The target is the small subunit of bacterial acetolactate synthase.

Target sequence: MGENLHIVSALVANKSGVLNRISGLFSKRGYNIESLSVAFTEDRNYSRMTIVVNGDDYVLEQITKQLAKLVDVEYVAQLDPDQAVHRELLLVKINATPKQRAEIESTVRLYKAKPIDLSPNSMIIELTGQSNKIDGFLQVISEYGIIEMARTGLTALQRGEKNIKQLENSNEEINNNGKKYL

Starting binder: GEEIFAVYYGGFLALELYAEDEKDSRDRFLAVLSEASKIYDEYPDQVEAITIRRYREGGKWYVELSMAFREDDS

Predicted structure:
């Protein structure tokens, strides 16, 4: 049910115009992008972009190849969703009366979420997790009334010792020999 | 339609757009990405994270942008 999740990770330079060029690429091709996130890495000259694509292997390969052609994209690799850690962050503000707090706190504890703000009749809750965990949490707390929320798209890293450069090399090696190994 | 809901708090901006159908959600995704890139280009040292997602809920399509900003003044 999640087997069609296609994750592309890219290391991109923190320079003017990078996101606009990527936007143009996707617009010209009409790719079905489910989410895109970009955030600073441990090296402030680069950001990691995580793109979730809906489509077949051909679409995934084309996105990877087209991104790799951009001068500001240092590395790009396809992640194996079964072998990757992927997370979203949710901040949600809900109605919360004093009478409701114990019940809400029990739900928060079960999902390992964090209450981060408490006001006389509202609460802000932070939750990090995979998309389905966040969806389930939102479904459960919606009965209290969602005042507002903010939710990041997916961010992801491949498990194991390989970095994105090494993953890029492995992706190219597999594609060149993929018919034999699949 | 074109209703935009925006929230800014503590260095975090969220925008949500309704879309008429799946095709419209793809078009709005790209439009939102274009606008986010302008903000990123203008404030590259302050924008720590950008995420855009599109999703379907209750038979309606949505596009959501979230941006996190660096809060320190240095």
């Amino acid at each position: 049910m999640g087997e069609n999740l296609h994750i592309v990770s890219a290391l991109v330079a923190n320079k003017s115009g990078v996101l606009n060029r990527i936007s143009g690429l996707f617009s010209k091709r009409g790719y079905n992008i489910e989410s895109l996130s970009v955030a600073f890495t441990e090296d402030r000259n680069y950001s990691r972009m995580t793109i979730v694509v809906n489509g077949d292997d051909y679409v995934l390969e084309q996105i990877t190849k087209q991104l790799a052609k951009l001068v500001d994209v240092e590395y790009v690799a396809q992640l194996d969703p079964d072998q990757a850690v992927h997370r979203e962050l949710l901040l949600v503000k809900i109605n919360a009366t004093p009478k409701q707090r114990a019940e809400i706190e029990s739900t928060v504890r079960l999902y390992k979420a964090k209450p981060i703000d408490l006001s006389p009749n509202s609460m802000i809750i932070e939750l990090t997790g995979q998309s389905n965990k966040i969806d389930g949490f939102l479904q459960v707390i919606s009965e209290y009334g969602i005042i507002e929320m903010a939710r990041t798209g997916l961010t992801a890293l491949q498990r194991g010792e390989k970095n994105i450069k090494q993953l890029e090399n492995s992706n190219e090696e597999i594609n060149n020999n993929g018919k034999k190994y699949l | 339609g074109e209703e935009i809901f925006a929230v800014y708090y503590g260095g975090f901006l969220a925008l949500e757009l309704y879309a008429e159908d799946e095709k419209d959600s793809r078009d709005r995704f790209l439009a939102v990405l274009s606008e986010a890139s302008k903000i990123y280009d203008e404030y590259p040292d302050q924008v720590e994270a950008i995420t855009i997602r599109r999703y379907r809920e209750g038979g309606k399509w949505y596009v959501e942008l979230s941006m996190a900003f660096r809060e320190d003044d240095s």

Every structure and effect described here comes from a prediction model, and no binding was measured.

## Mutant 1

Q: Binder Ser37, in the helix, touches target Leu19 and Asn20. Binder Thr51, in strand 3, meets target Ser37, Thr152 and Gly153, hydrogen-bonding to the Gly153 backbone. We need a binder at least as good as this parent. Is Ser37Ala/Thr51His predicted to clear that bar?

A: Yes, and it surpasses it, becoming the new parent. Ala37 keeps the same neighbours, while His51 trades the Gly153 bond for one to target Ser37. Alanine's preference for helices or the new bond could be responsible.

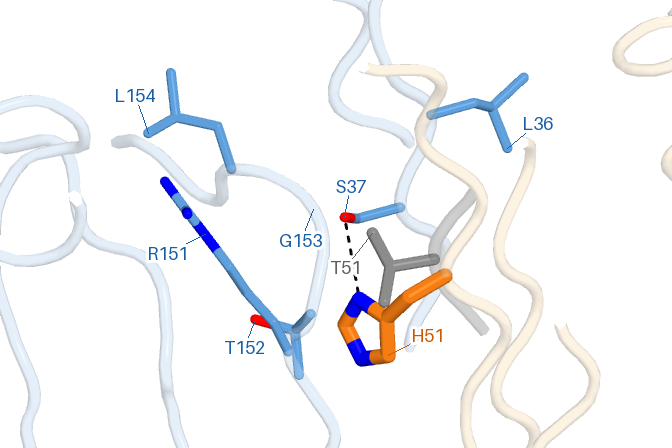
Thr51His near target Ser37, Thr152 and Gly153, with the old side chain gray, the new one orange and target residues blue. Each close-up shows one of several predicted models, with close polar atoms joined by dashes; the discussion ignores those that don't recur across predictions.

## Mutant 2

Q: In the binder's helix, Arg26 rests against target Asn32, and Leu33 against target Leu19, Ser23 and Leu36. What is the net effect of Arg26Ser/Leu33Val on predicted binding?

A: Essentially none, so the parent stays. Ser26 hydrogen-bonds to Asn32, and Val33 no longer reaches Leu36. Valine may preserve enough hydrophobic contact, or the changes may cancel.

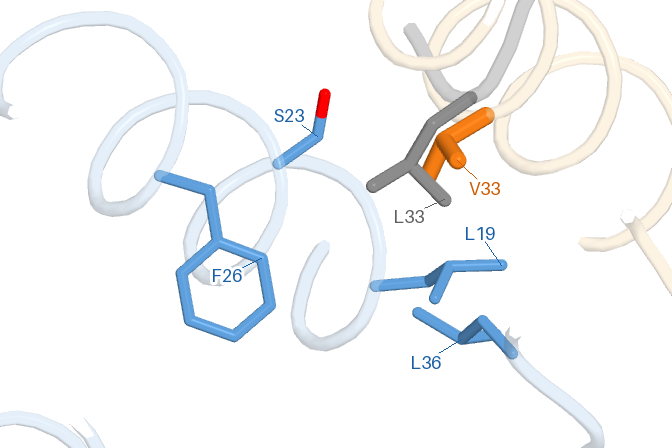
Leu33Val with target Leu19, Ser23, Phe26 and Leu36.

## Mutant 3

Q: Binder Ala37 sits against target Leu19 and Asn20, and Ala49, in strand 3, against target Ala39. Does Ala37Arg/Ala49Gly reduce predicted binding?

A: Yes, drastically, and we keep the parent. The model cannot place this binder with confidence, so there are no contacts to interpret. Arginine may be too bulky for alanine's space, and glycine may loosen the strand.

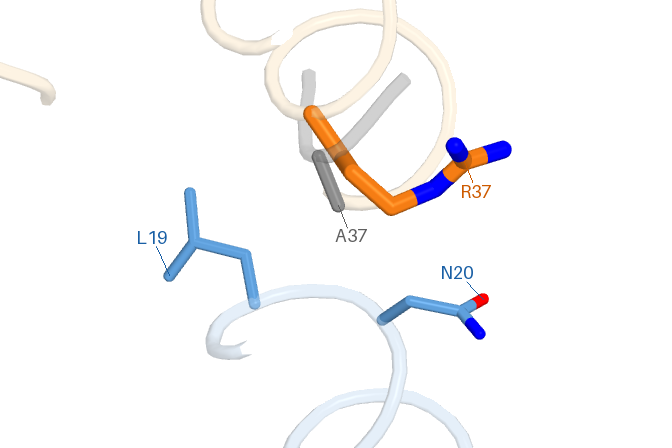
Ala37Arg beside target Leu19 and Asn20.

## Mutant 4

Q: Binder Glu3, in a loop, has no lasting contact with the target, while Leu30, in the helix, touches target Phe26. Where does Glu3Ile/Leu30Tyr belong: predicted stronger binder, weaker binder, or no change?

A: Predicted stronger binder, and our new parent. Ile3 makes no lasting contact either. Tyr30 lies against target Phe26, Ser27 and Gly30 and hydrogen-bonds to the target's Tyr31 backbone. A broad ring with a polar tip plausibly suits this patch, although neither mutation is tested alone.

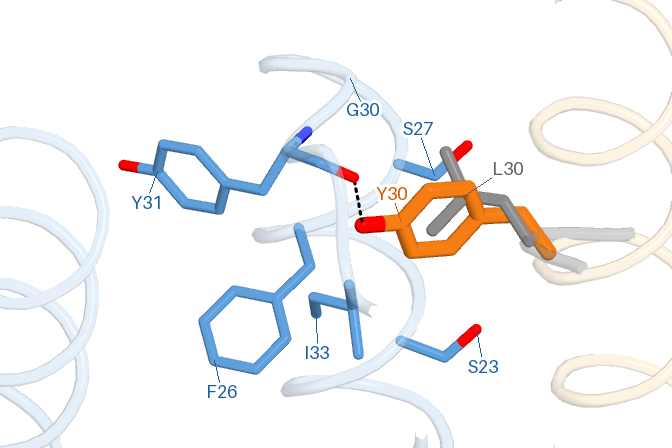
Leu30Tyr among target Phe26, Ser27, Gly30 and Tyr31.

## Mutant 5

Q: In binder strand 3, Ile50 touches target Val38 and pairs with its backbone. His51 bonds to target Ser37 and touches Thr152. Going by the prediction, should Ile50Tyr/His51Tyr enter an affinity-maturation round?

A: No; it seems to undermine binding severely, so the parent stands. Tyr50 keeps the pairing and reaches target Leu19. Tyr51 adds contact with target Arg151 and Gly153 but lacks the Ser37 bond. That loss, or crowding by the large rings, may outweigh the extra contact.

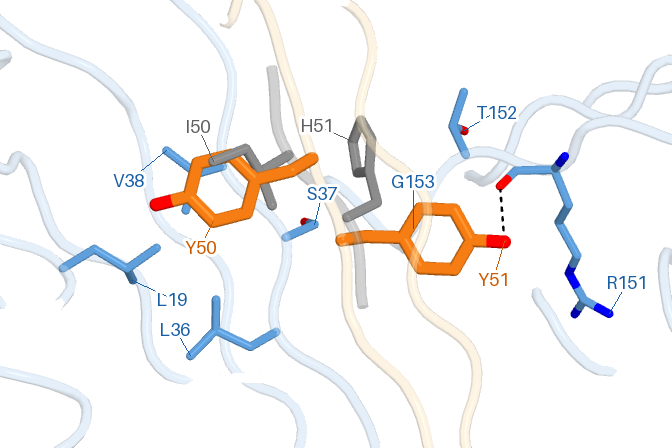
Ile50Tyr/His51Tyr with target Leu19, Ser37, Val38, Arg151 and Thr152.

## Mutant 6

Q: Binder Leu33 nestles against target Leu19, Ser23 and Leu36, while Val47, in a loop, only grazes target Phe40. What is your verdict on Leu33Ala/Val47Gly: a help, a hindrance, or neither for predicted binding?

A: A hindrance, and we leave it behind. Ala33 just brushes Ser23, and Gly47 remains marginal to Phe40. Since valine was tolerated at 33, alanine may be too short to cover this hydrophobic patch, though a floppier loop could also contribute.

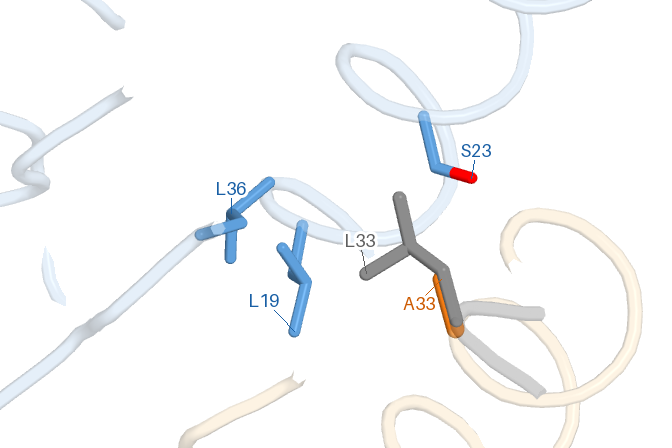
Leu33Ala facing target Leu19, Ser23 and Leu36.

## Mutant 7

Q: Phe29, in the binder's helix, lies against target Ile33 and Ser35. Glu48, in strand 3, touches target Phe40 and pairs with its backbone. Is Phe29Asn/Glu48Asn predicted to be at least as good as the parent?

A: No, it falls far short and is dropped. No reliable binding arrangement emerges. Swapping an aromatic ring for a small amide may remove important hydrophobic contact, and asparagine is a poor strand former, but we cannot separate these possibilities.

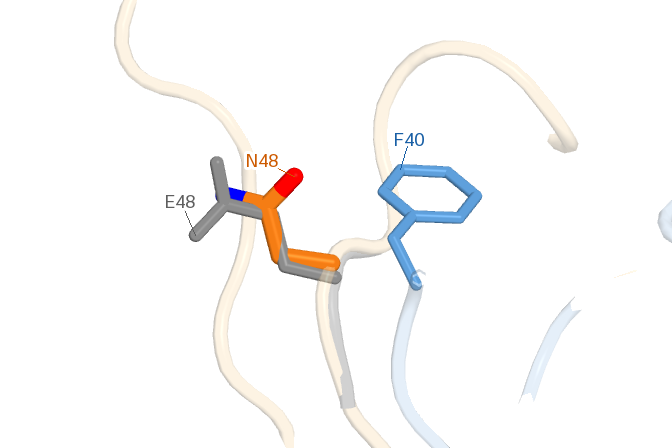
Glu48Asn next to target Phe40.

## Mutant 8

Q: Binder Ala37 contacts target Leu19 and Asn20, and His51 bonds to target Ser37 while touching Thr152. What does Ala37Gly/His51Ile do to predicted binding overall?

A: It brings a large net loss, so the parent remains. Gly37 hardly reaches its neighbours and may destabilize the helix. Ile51 still touches Ser37 and Thr152, but its side chain cannot hydrogen-bond. Either change could account for the loss.

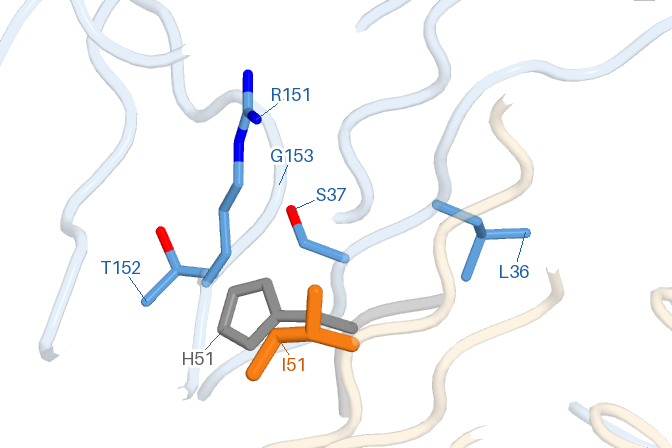
Ala37Gly/His51Ile at the Ile51 site, with target Ser37, Arg151 and Thr152.

## Mutant 9

Q: Binder Pro44, in the loop after the helix, skims target Phe40. Is Pro44Leu expected to reduce binding?

A: No, predicted binding holds, and the parent is unchanged. Leu44 leans against target Lys15, but this peripheral contact is probably too exposed to add much.

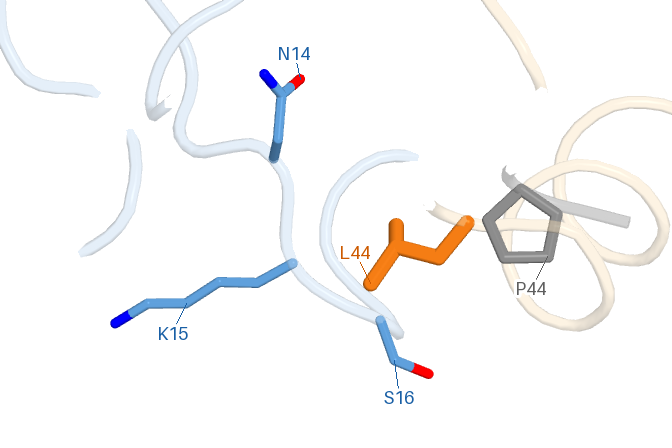
Pro44Leu near target Asn14, Lys15 and Ser16.

## Mutant 10

Q: Binder Phe12, in strand 2, touches target Leu91, Ala150 and Thr152, and Arg26 touches target Asn32. Which bin does the prediction give Phe12Ala/Arg26Val: stronger, weaker, or no change?

A: No change, so we stay with the parent. Ala12 loses steady contact, and Val26 only grazes target Gly30, Tyr31 and Asn32. Binder Glu22 picks up a bond to Asn32, which may compensate, but neither original side chain appears essential.

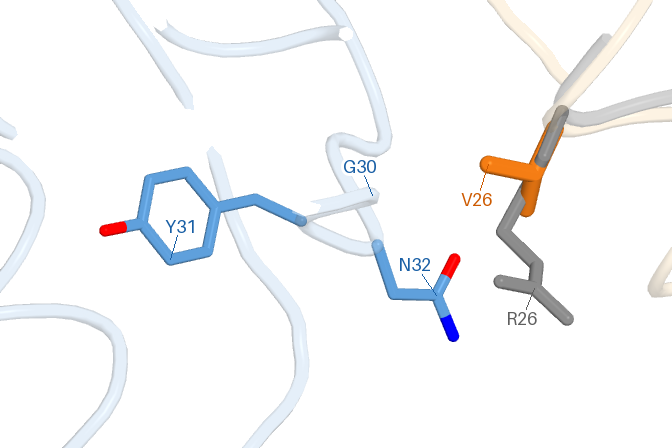
Arg26Val beside target Gly30, Tyr31 and Asn32.

## Mutant 11

Q: Asp41, in the binder's helix, touches target Ser16 and bonds to the Gly17 backbone. Arg54, in strand 3, bonds to target Asn32 and the backbones of Ile33 and Glu34. Do the predictions support taking Asp41Ser/Arg54Trp into affinity maturation?

A: No; it seems to weaken binding greatly, and we keep the parent. Ser41 loses the Gly17 bond. Trp54 keeps the backbone bonds and lies against Glu34, but loses the Asn32 bond. These polar sites probably favor the original charged side chains, though either mutation could dominate.

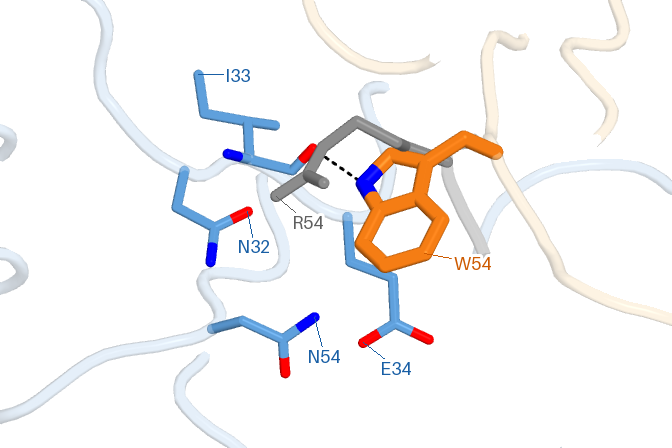
Arg54Trp with target Asn32, Ile33 and Glu34.

## Mutant 12

Q: Tyr40, in the binder's helix, makes only glancing contact with target Asn14 and Phe40. Is Tyr40Arg a help, a hindrance, or neither for predicted binding?

A: A help, and it becomes the parent. Arg40 hydrogen-bonds to target Ser47. Elsewhere in the helix, binder Phe29 gains contact with target Leu36, and binder Ser34 bonds to target Asn20. This mutation stands alone, so it earns the credit; its long, flexible side chain probably reaches a partner the ring could not.

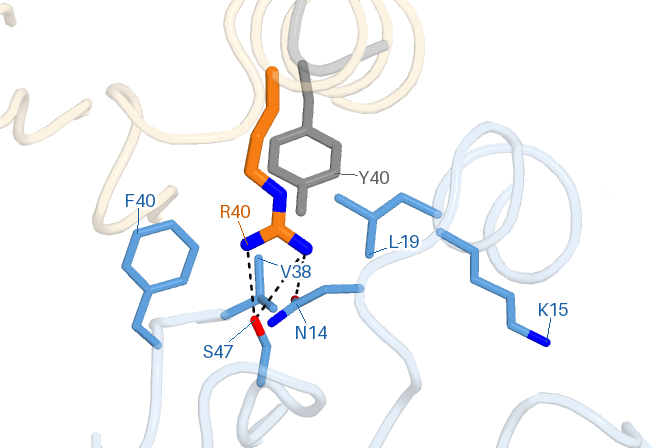
Tyr40Arg among target Asn14, Phe40 and Ser47.

## Mutant 13

Q: Binder Ala14, in strand 2, touches target Ala150. Is Ala14Gly predicted to meet the bar set by the parent?

A: Yes, it matches it, though it does not replace it. Gly14 makes no persistent contact, which suggests that alanine's methyl group contributes little here.

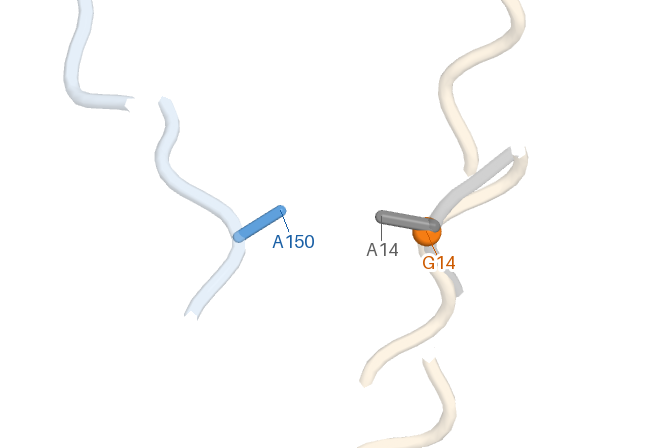
Ala14Gly opposite target Ala150.

## Mutant 14

Q: Binder Phe12 rests against target Leu91 and Thr152, while Ser66, in strand 4, brushes target Arg151 and Thr152. What is the net predicted effect of Phe12Tyr/Ser66Leu on binding?

A: No net effect, and the parent carries on. Tyr12 retains Leu91 only, and Leu66 scarcely meets target Ala150 and Thr152. With alanine also tolerated at 12, this side of the interface looks permissive.

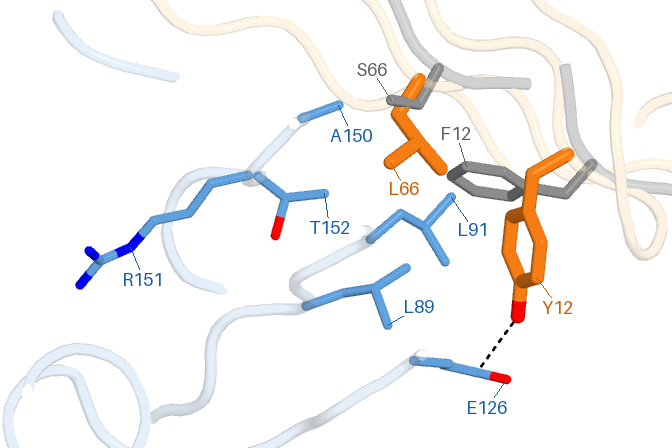
Phe12Tyr/Ser66Leu near target Leu91, Ala150, Arg151 and Thr152.

## Mutant 15

Q: In the parent that now carries Arg40, binder Pro44 still grazes target Phe40. Does Pro44Leu reduce predicted binding in this setting?

A: No, it holds again, and we keep proline. Leu44 finds target Lys15 as before, and the repeat suggests that this contact matters little.

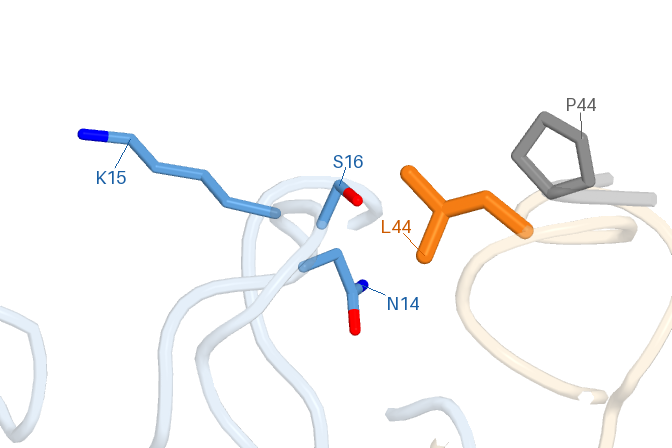
Pro44Leu alongside target Asn14, Lys15 and Ser16.

## Mutant 16

Q: Binder Tyr30 covers target Phe26, Ser27 and Ile33, bonds to the Tyr31 backbone, and uses its own backbone to bond to Ser23. Binder Ile50 touches and pairs with target Val38. Is Tyr30Asn/Ile50Tyr a predicted stronger binder, a weaker one, or no change?

A: A much weaker one in the model, so the parent stays. Asn30 retains only the Ser23 bond and the Ser27 contact, while Tyr50 again reaches target Leu19. Losing the ring at 30 is a plausible cause, but Ile50Tyr also appeared in mutant 5's large loss and may share the blame.

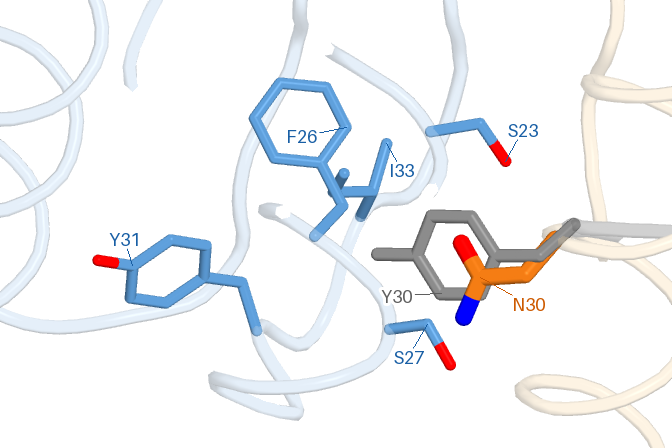
Tyr30Asn with target Ser23, Phe26, Ser27, Tyr31 and Ile33.

## What the predictions favor

The best design is mutant 12, which carries Glu3Ile/Leu30Tyr/Ser37Ala/Tyr40Arg/Thr51His. It is predicted to bind far better than the starting binder, with a confidently modelled interface.

Final binder: GEIIFAVYYGGFLALELYAEDEKDSRDRFYAVLSEAAKIRDEYPDQVEAIHIRRYREGGKWYVELSMAFREDDS

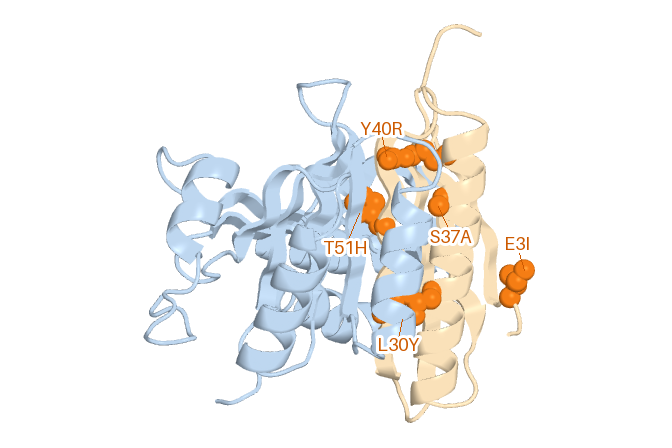
The final complex, with the target pale blue, the binder pale orange and side chains that differ from the start as orange spheres.

The predictions favor a binder whose strand 3 pairs with the target's exposed strand edge: binder Glu48, Ile50, Ile52 and Arg54 make backbone bonds to target Phe40, Val38, Leu36 and Glu34, respectively. Along this strand, they prefer a compact hydrophobic residue at 50 and histidine at 51, where it can bond to target Ser37.

On the binder's helix, they favor an aromatic ring at 29, tyrosine at 30 against target Phe26, leucine or valine at 33, and alanine at 37 against target Leu19 and Asn20. The helix's far end suits polar partners, with Arg40 reaching target Ser47 and Asp41 bonding to the target's Gly17 backbone. Binder positions 12, 14, 26, 44 and 66 tolerate the substitutions tried.

The changes to avoid are arginine or glycine at 37, tyrosine at 50, loss of the hydrogen bonds at 41, 51 and 54, and markedly smaller side chains at 29, 30 and 33. These warnings all come from paired mutations, so each is an inference, and of the favored mutations only Tyr40Arg shows its predicted benefit in isolation.